Side-chain swaps in a nanobody against a transglycosylase-like protein

The target was a tRNA-guanine(15) transglycosylase-like domain-containing protein from the FCB group, possibly a single domain of it.

Target sequence: MGVGFPEDLVAAVERGVDLFDCVAPTRNGRNGSAFTPDGPVNIRNAEHREDPRPLDATCDCETCTTFSRGYLRHLFMAEELLGLRLLSLHNVRYLIRLAGEMRAAIRRSAFGPWAAEWRRRYLHSGSA

Starting nanobody, numbered sequentially rather than by an antibody scheme: QVQLQESGGGLVQAGGSLRLSCAASGSISNIYSMGWYRQAPGKQRELLASIQSDGTIYYADSVKDRFTISRDNAKNTVYLQINSLKPEDTAVYYCNSRTEISKYFMKQYWGQGTQVTVSS

Modelled complex:
Amino acid sequence: MGVGFPEDLVAAVERGVDLFDCVAPTRNGRNGSAFTPDGPVNIRNAEHREDPRPLDATCDCETCTTFSRGYLRHLFMAEELLGLRLLSLHNVRYLIRLAGEMRAAIRRSAFGPWAAEWRRRYLHSGSA
Amino acid sequence: QVQLQESGGGLVQAGGSLRLSCAASGSISNIYSMGWYRQAPGKQRELLASIQSDGTIYYADSVKDRFTISRDNAKNTVYLQINSLKPEDTAVYYCNSRTEISKYFMKQYWGQGTQVTVSS
Repeated sequence: MGVGFPEDLVAAVERGVDLFDCVAPTRNGRNGSAFTPDGPVNIRNAEHREDPRPLDATCDCETCTTFSRGYLRHLFMAEELLGLRLLSLHNVRYLIRLAGEMRAAIRRSAFGPWAAEWRRRYLHSGSA
Repeated sequence: QVQLQESGGGLVQAGGSLRLSCAASGSISNIYSMGWYRQAPGKQRELLASIQSDGTIYYADSVKDRFTISRDNAKNTVYLQINSLKPEDTAVYYCNSRTEISKYFMKQYWGQGTQVTVSS
């Protein structure tokens, strides 16, 4: 049942699996991994120390609109539970938005081209 | 504090074009990104385009061939050129800014919106 990565969700929908019943928050938030349009980001990475950027500048969740990557990394390195909650909140919002985009692409009969473009951006961006 | 003022909305025939403007004022030096969203009745607000302070631009797939975002730094104004308009583009269009408060915190600001109505 668990959705570990956005690419697994896209692949499942391509094979006719109904868009997930109600996806629980992912464990990736607990490990410091965040989904972004340009691929996953590990907030624990040293490059995010004092990084003022949000996790995802296009996301509307509280995490992305209020807190920087540097703050989130600070919380993770200090083992604060708030860091886990904020990252999980973002990852859930990302998956909800991704599901909405997939549904829209299916409704306009453009899922194939949409999925190809999505993979190009998500899988071909550098992991930072 | 950042204040955002949209303009340029209105009624337009299908196939037509509009140019939306968003002028930013106040504490604008720390704006990290500015963007355009829209919300049609009964629908969720959706991001259409954004431009970050370093020039990075994003477009939603639904509009990337018809909409163009640009910025005039001298006027602290961001524009959205919306071409080949369709009735389904009818919505309230909102300007958004995301502003760095400190190395750890940021805040977003919204304009009051401008109505775009596309007639068939």

Nothing was tested at the bench, so all structures and changes in binding are computed predictions.

For R98T+K103L, predicted binding was far lower than for the starting design. Both positions lay in the binder's CDR3 loop. R98 had hydrogen-bonded to the backbone of target A57 and C59, while K103 had rested against target E50. The swaps removed two positive charges near acidic target residues, but the variant could not be placed reliably, and neither swap could be singled out.

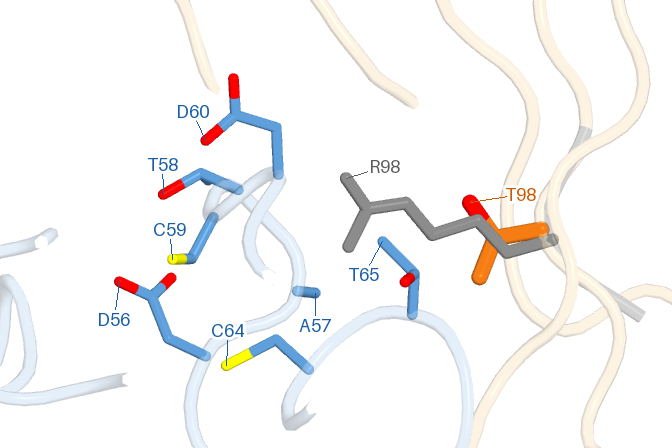
R98T overlaid on the earlier pose near target A57, C59 and D60, with the old side chain gray, the new one orange and target residues blue. Each close-up shows one of several predicted models, with close polar atoms joined by dashes; the description keeps to bonds found in a majority of the models.

The binder bearing R98K+T99A was predicted to hold the target far less well than the current lead, still the starting design. Binder T99 had made no steady contact, which cast suspicion on position 98. Lysine keeps arginine's charge but lacks its flat, branched tip. No dependable pose emerged to show whether that mattered.

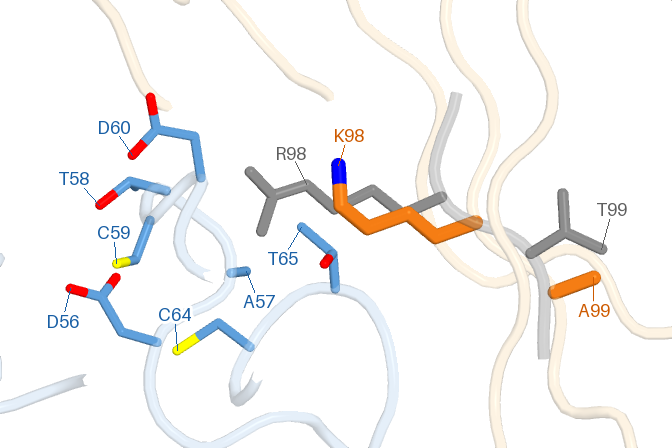
R98K+T99A with target A57, C59, D60 and T65.

The Y104F+F105D variant, set against the current lead, was a far weaker binder in the model, with no settled pose. In CDR3, Y104 had lain against target G70, Y71 and H74, its backbone hydrogen-bonding to target S68, and F105 had touched target F67 and Y71. The first swap removed only a hydroxyl. The second put a charge against aromatic rings and seemed the likelier cause, though it was never tried alone.

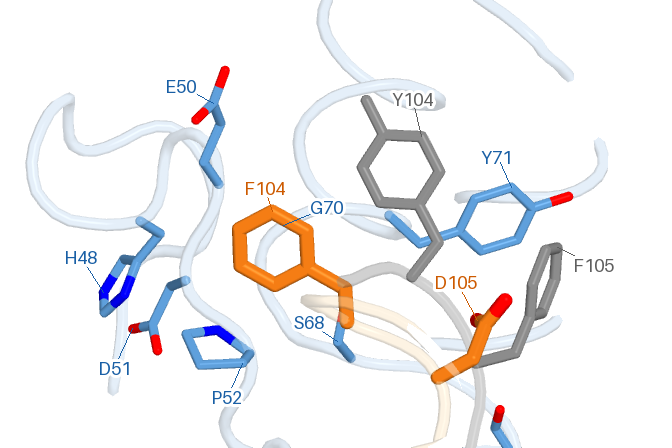
Y104F+F105D overlaid on the earlier pose near target S68, G70 and Y71.

Incorporating M106L boosted predicted affinity, and this variant became the current lead. Like methionine, the CDR3 leucine nestled against target P54, T65, T66, F67 and S68 and kept a backbone-to-backbone hydrogen bond with T66. Elsewhere, binder D61 lost a hydrogen bond to target W114. The contacts did not explain the gain, but the less flexible leucine may have fitted the same hollow more economically.

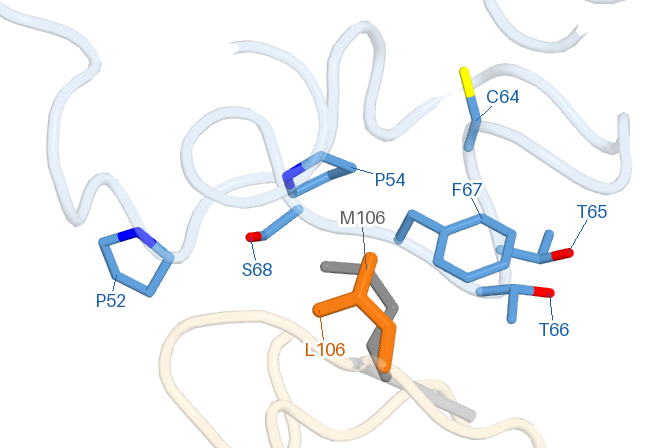
M106L among target P54, T65, T66, F67 and S68.

For R98K alone, computed binding fell far below the current lead's, and the pose became uncertain. This showed that lysine was enough to do the damage. Positive charge by itself evidently could not replace the arginine that had reached the backbone of target A57 and C59.

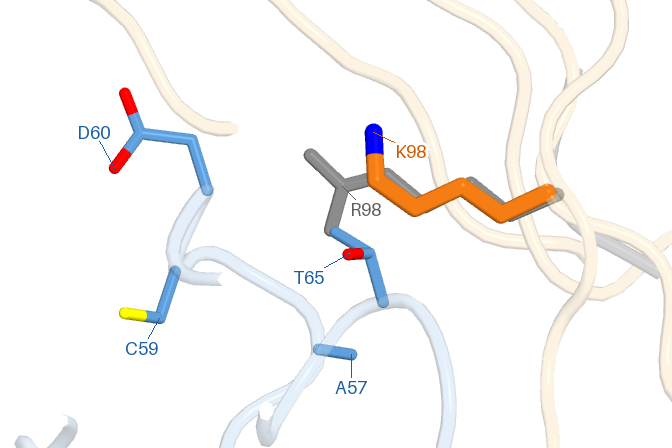
R98K overlaid on the earlier pose near target A57, C59 and D60.

The binder bearing Q52F+K103L was expected to bind far worse than the current lead and found no convincing position. Q52, in CDR2, had touched target A57, where a phenyl ring might be too bulky. Binder K103 had by now formed a salt bridge with target E50, which leucine cannot make. Either swap could have been responsible.

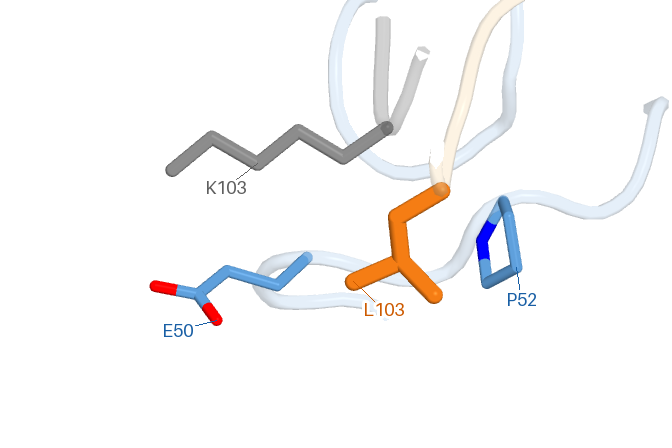
K103L overlaid on the earlier pose beside target E50 and P52.

The Q108S variant was a weaker predicted binder than the current lead, though less drastically so. The CDR3 glutamine had leaned on target T65, which the shorter serine only grazed. Binder K103 also lost its salt bridge to target E50, and binder F105 left target Y71, outweighing the return of the bond from binder D61 to target W114. Glutamine's reach may have helped seat the whole loop.

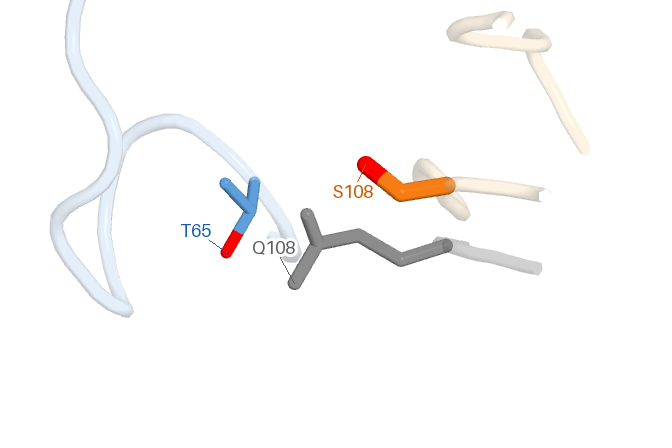
Q108S beside target T65.

Incorporating I57T+R98K sharply reduced predicted affinity and left no reliable pose. I57, in CDR2, had no lasting contact with the target. The lysine at binder position 98 was already a sufficient explanation, and the threonine did not rescue it.

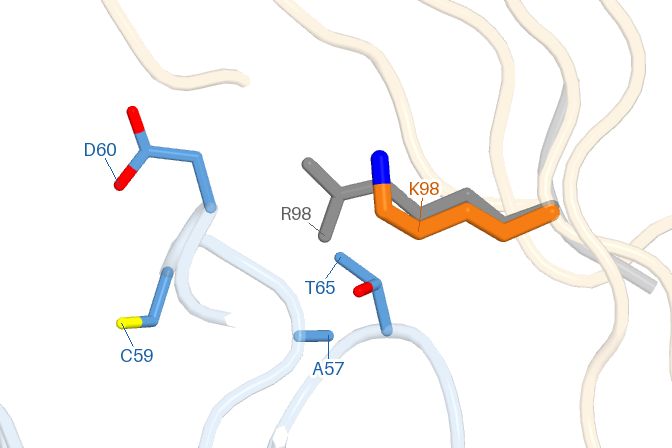
R98K overlaid on the earlier pose near target A57, C59 and T65.

For Y32D+R98P, modelled binding was far lower, again without a clear pose. Y32, in CDR1, had covered target P54, a nonpolar ring poorly suited to aspartate. Proline removed the binder's arginine and a backbone NH, and might have distorted the base of CDR3. The two effects could not be separated.

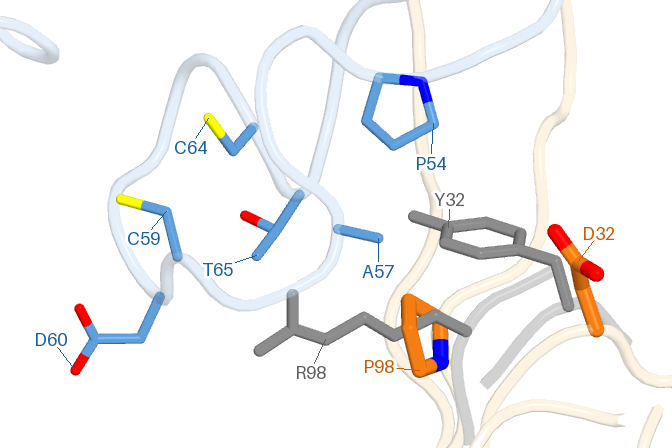
Y32D+R98P overlaid on the earlier pose near target P54, A57 and C59.

The binder bearing R98K+K103E was predicted to grip far less tightly than the current lead and could not be placed with confidence. Glutamate at binder position 103 would face target E50, turning attraction into repulsion. Because the harmful R98K came with it, the cost of that reversal remained unknown.

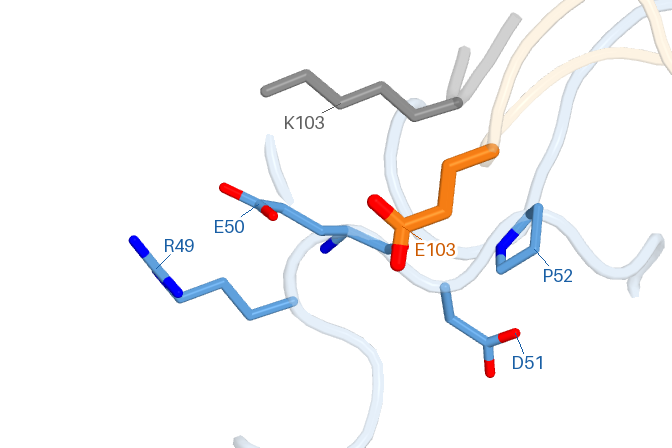
K103E overlaid on the earlier pose near target E50, D51 and P52.

The S102V+L106G variant was computed to be far weaker than the current lead, with no trustworthy pose. Binder S102 had merely brushed target P52, whereas binder L106 had filled the hollow between target P54 and T65 to S68. Glycine would empty that space and loosen the backbone bonded to target T66, making it the more plausible cause.

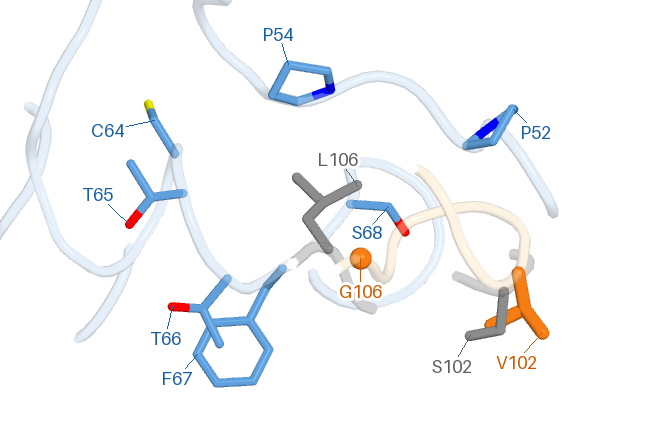
S102V+L106G overlaid on the earlier pose near target P52, P54 and T66.

Incorporating S33G+K107R raised predicted affinity, and both swaps joined M106L in the current lead. Neither residue did much directly: G33 in CDR1 just reached target A57, and R107 in CDR3 skimmed target T65 as lysine had. The changes around them suggested that the binder had resettled. Its Y32 gained target P52 and R53, and its framework L47 gained target D60. Binder Y58 moved from target T58 to the helical residues R97 and E101, while binder R98 lost its bond to target A57. Which swap drove this was unresolved.

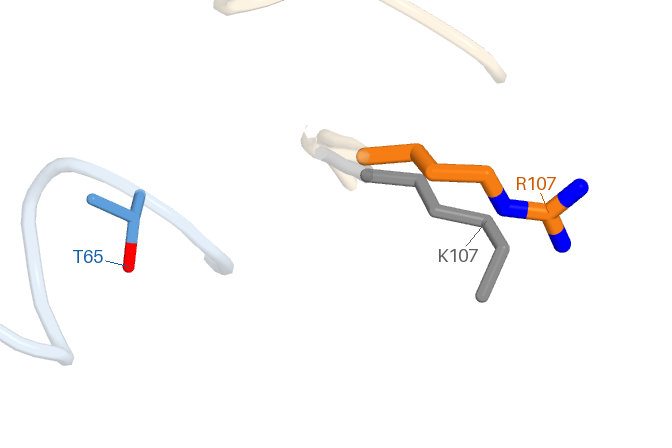
K107R beside target T65.

For N30S+R98K, predicted binding was far lower than for the current lead, although a pose was obtained. Position 30, in CDR1, made no steady contact before or after. Binder K98 still touched target T65 but lacked arginine's bond to the backbone of target C59. Binder Y32 traded target P52 and R53 for A57, and binder S50 lost a hydrogen bond to the backbone of target T58, suggesting a disturbance beyond the lysine itself.

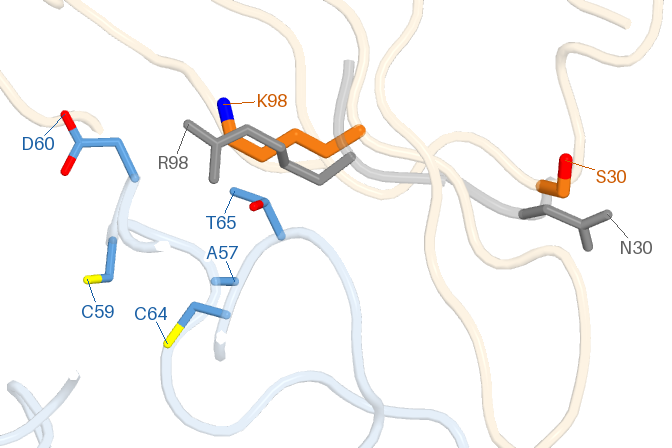
N30S+R98K, with target A57, C59 and T65 drawn.

The binder bearing I51G+Y58N was modelled as binding far worse than the current lead. In CDR2, glycine gave up a faint touch on target T58 and may have weakened the fold. Asparagine left the tyrosine's site on target R97 and E101 for T58 and a hydrogen bond to R121. The recently gained contacts of binder Y32 and L47 vanished, and binder D61 approached the like charge of target E101. The new hydrogen bond evidently did not compensate.

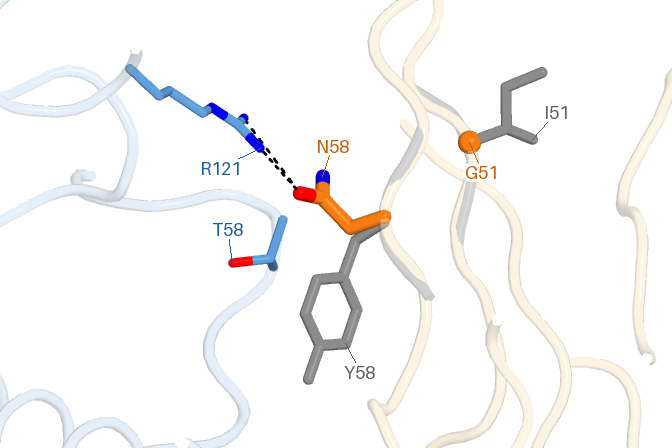
I51G+Y58N near target T58 and R121, with the old binder overlaid on the new pose.

The Y58L+K103N variant was also far weaker than the current lead in the prediction. Binder N103 kept the backbone bond to target S68 but lost the salt bridge to E50. Binder L58 settled on target T58, and the same losses at binder Y32 and L47 and the same charge repulsion appeared. That repetition suggested that the tyrosine helped maintain the newer seating, although neither variant isolated it.

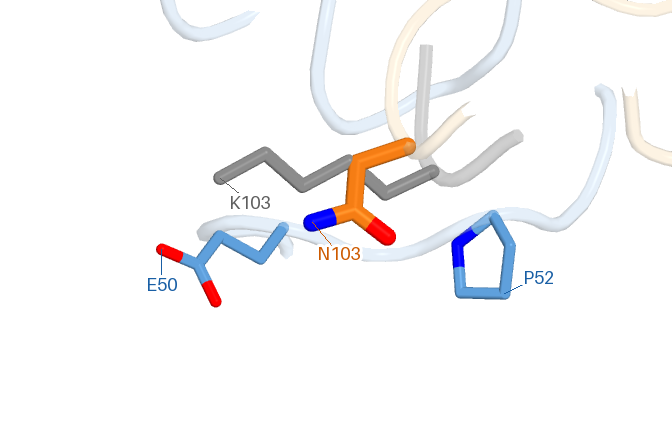
K103N beside target E50 and P52.

Incorporating R98I+E100A increased predicted affinity, and the pair was carried into the current lead. Binder I98 kept contact with target T65 without any bond to C59, so arginine's hydrogen bonds were not indispensable in this background. Binder A100 made lighter contact with target P52 than glutamate had, while binder Q52 gained target T58 and binder L106 regained target S68. A compact nonpolar side chain may have suited position 98 better than flexible, charged lysine, and removing glutamate may have eased repulsion from the target's acidic loop. Neither swap could claim the credit alone.

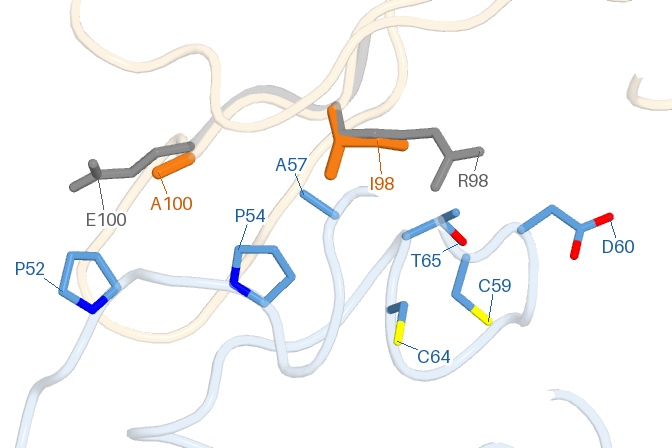
R98I+E100A with target P52, P54, C59 and T65.

For S50T+L106R, expected binding was far lower, and no firm pose remained. S50, in CDR2, had hydrogen-bonded to the backbone of target T58, where an added methyl might crowd it. Arginine at binder position 106 would push a long, charged group into the hollow that had accepted methionine and leucine, probably the greater problem.

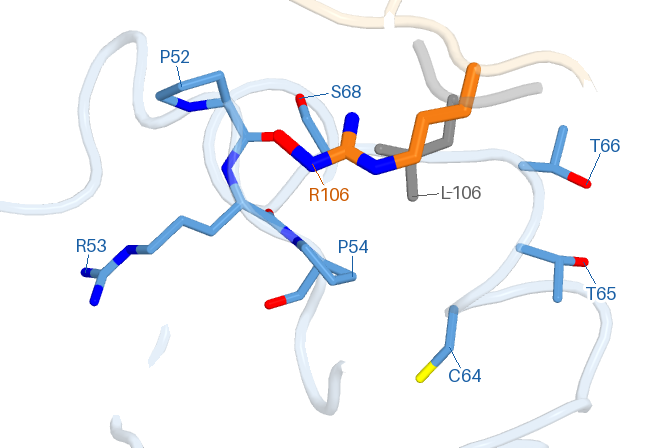
L106R overlaid on the earlier pose among target P54, T65, T66 and S68.

The best design overall carried S33G+R98I+E100A+M106L+K107R. It was predicted to bind far better than the start, with a confidently modelled interface.

Final sequence: QVQLQESGGGLVQAGGSLRLSCAASGSISNIYGMGWYRQAPGKQRELLASIQSDGTIYYADSVKDRFTISRDNAKNTVYLQINSLKPEDTAVYYCNSITAISKYFLRQYWGQGTQVTVSS

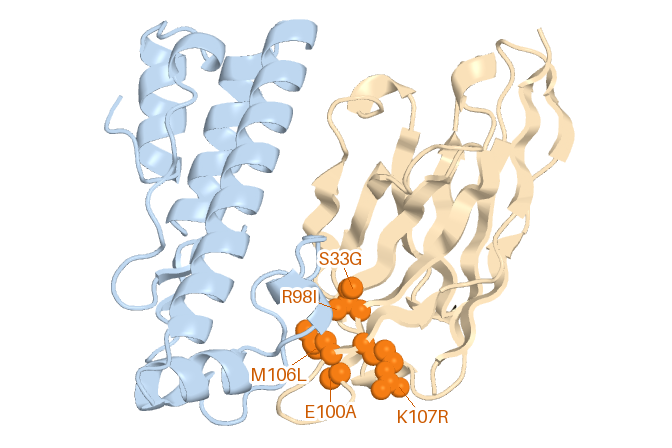
The final complex, with the target pale blue, the binder pale orange and the changed side chains as orange spheres.

The predictions favored a binder anchored by CDR3 on the target's T65 to H74 stretch, with backbone hydrogen bonds to T66 and S68. The clearest preferences, from single swaps, were leucine over methionine at binder position 106, glutamine over serine at 108, and no lysine at 98, where isoleucine did well alongside A100. Paired swaps pointed less firmly to aromatic rings at binder positions 104 and 105, lysine at 103 facing target E50, and tyrosines at 32 and 58 against the target's P52 to P54 loop and its R97 and E101.

In the final model, binder S50 and Q52 also bonded to the backbone of target T58 and A57, and binder D54, D61 and D65 formed salt bridges with target arginines, though those acids were never varied. The predictions argued against charges at binder positions 32, 105 and 106, against emptying the hollow around L106, and against assuming that a similar side chain, such as lysine for arginine, is a safe substitute.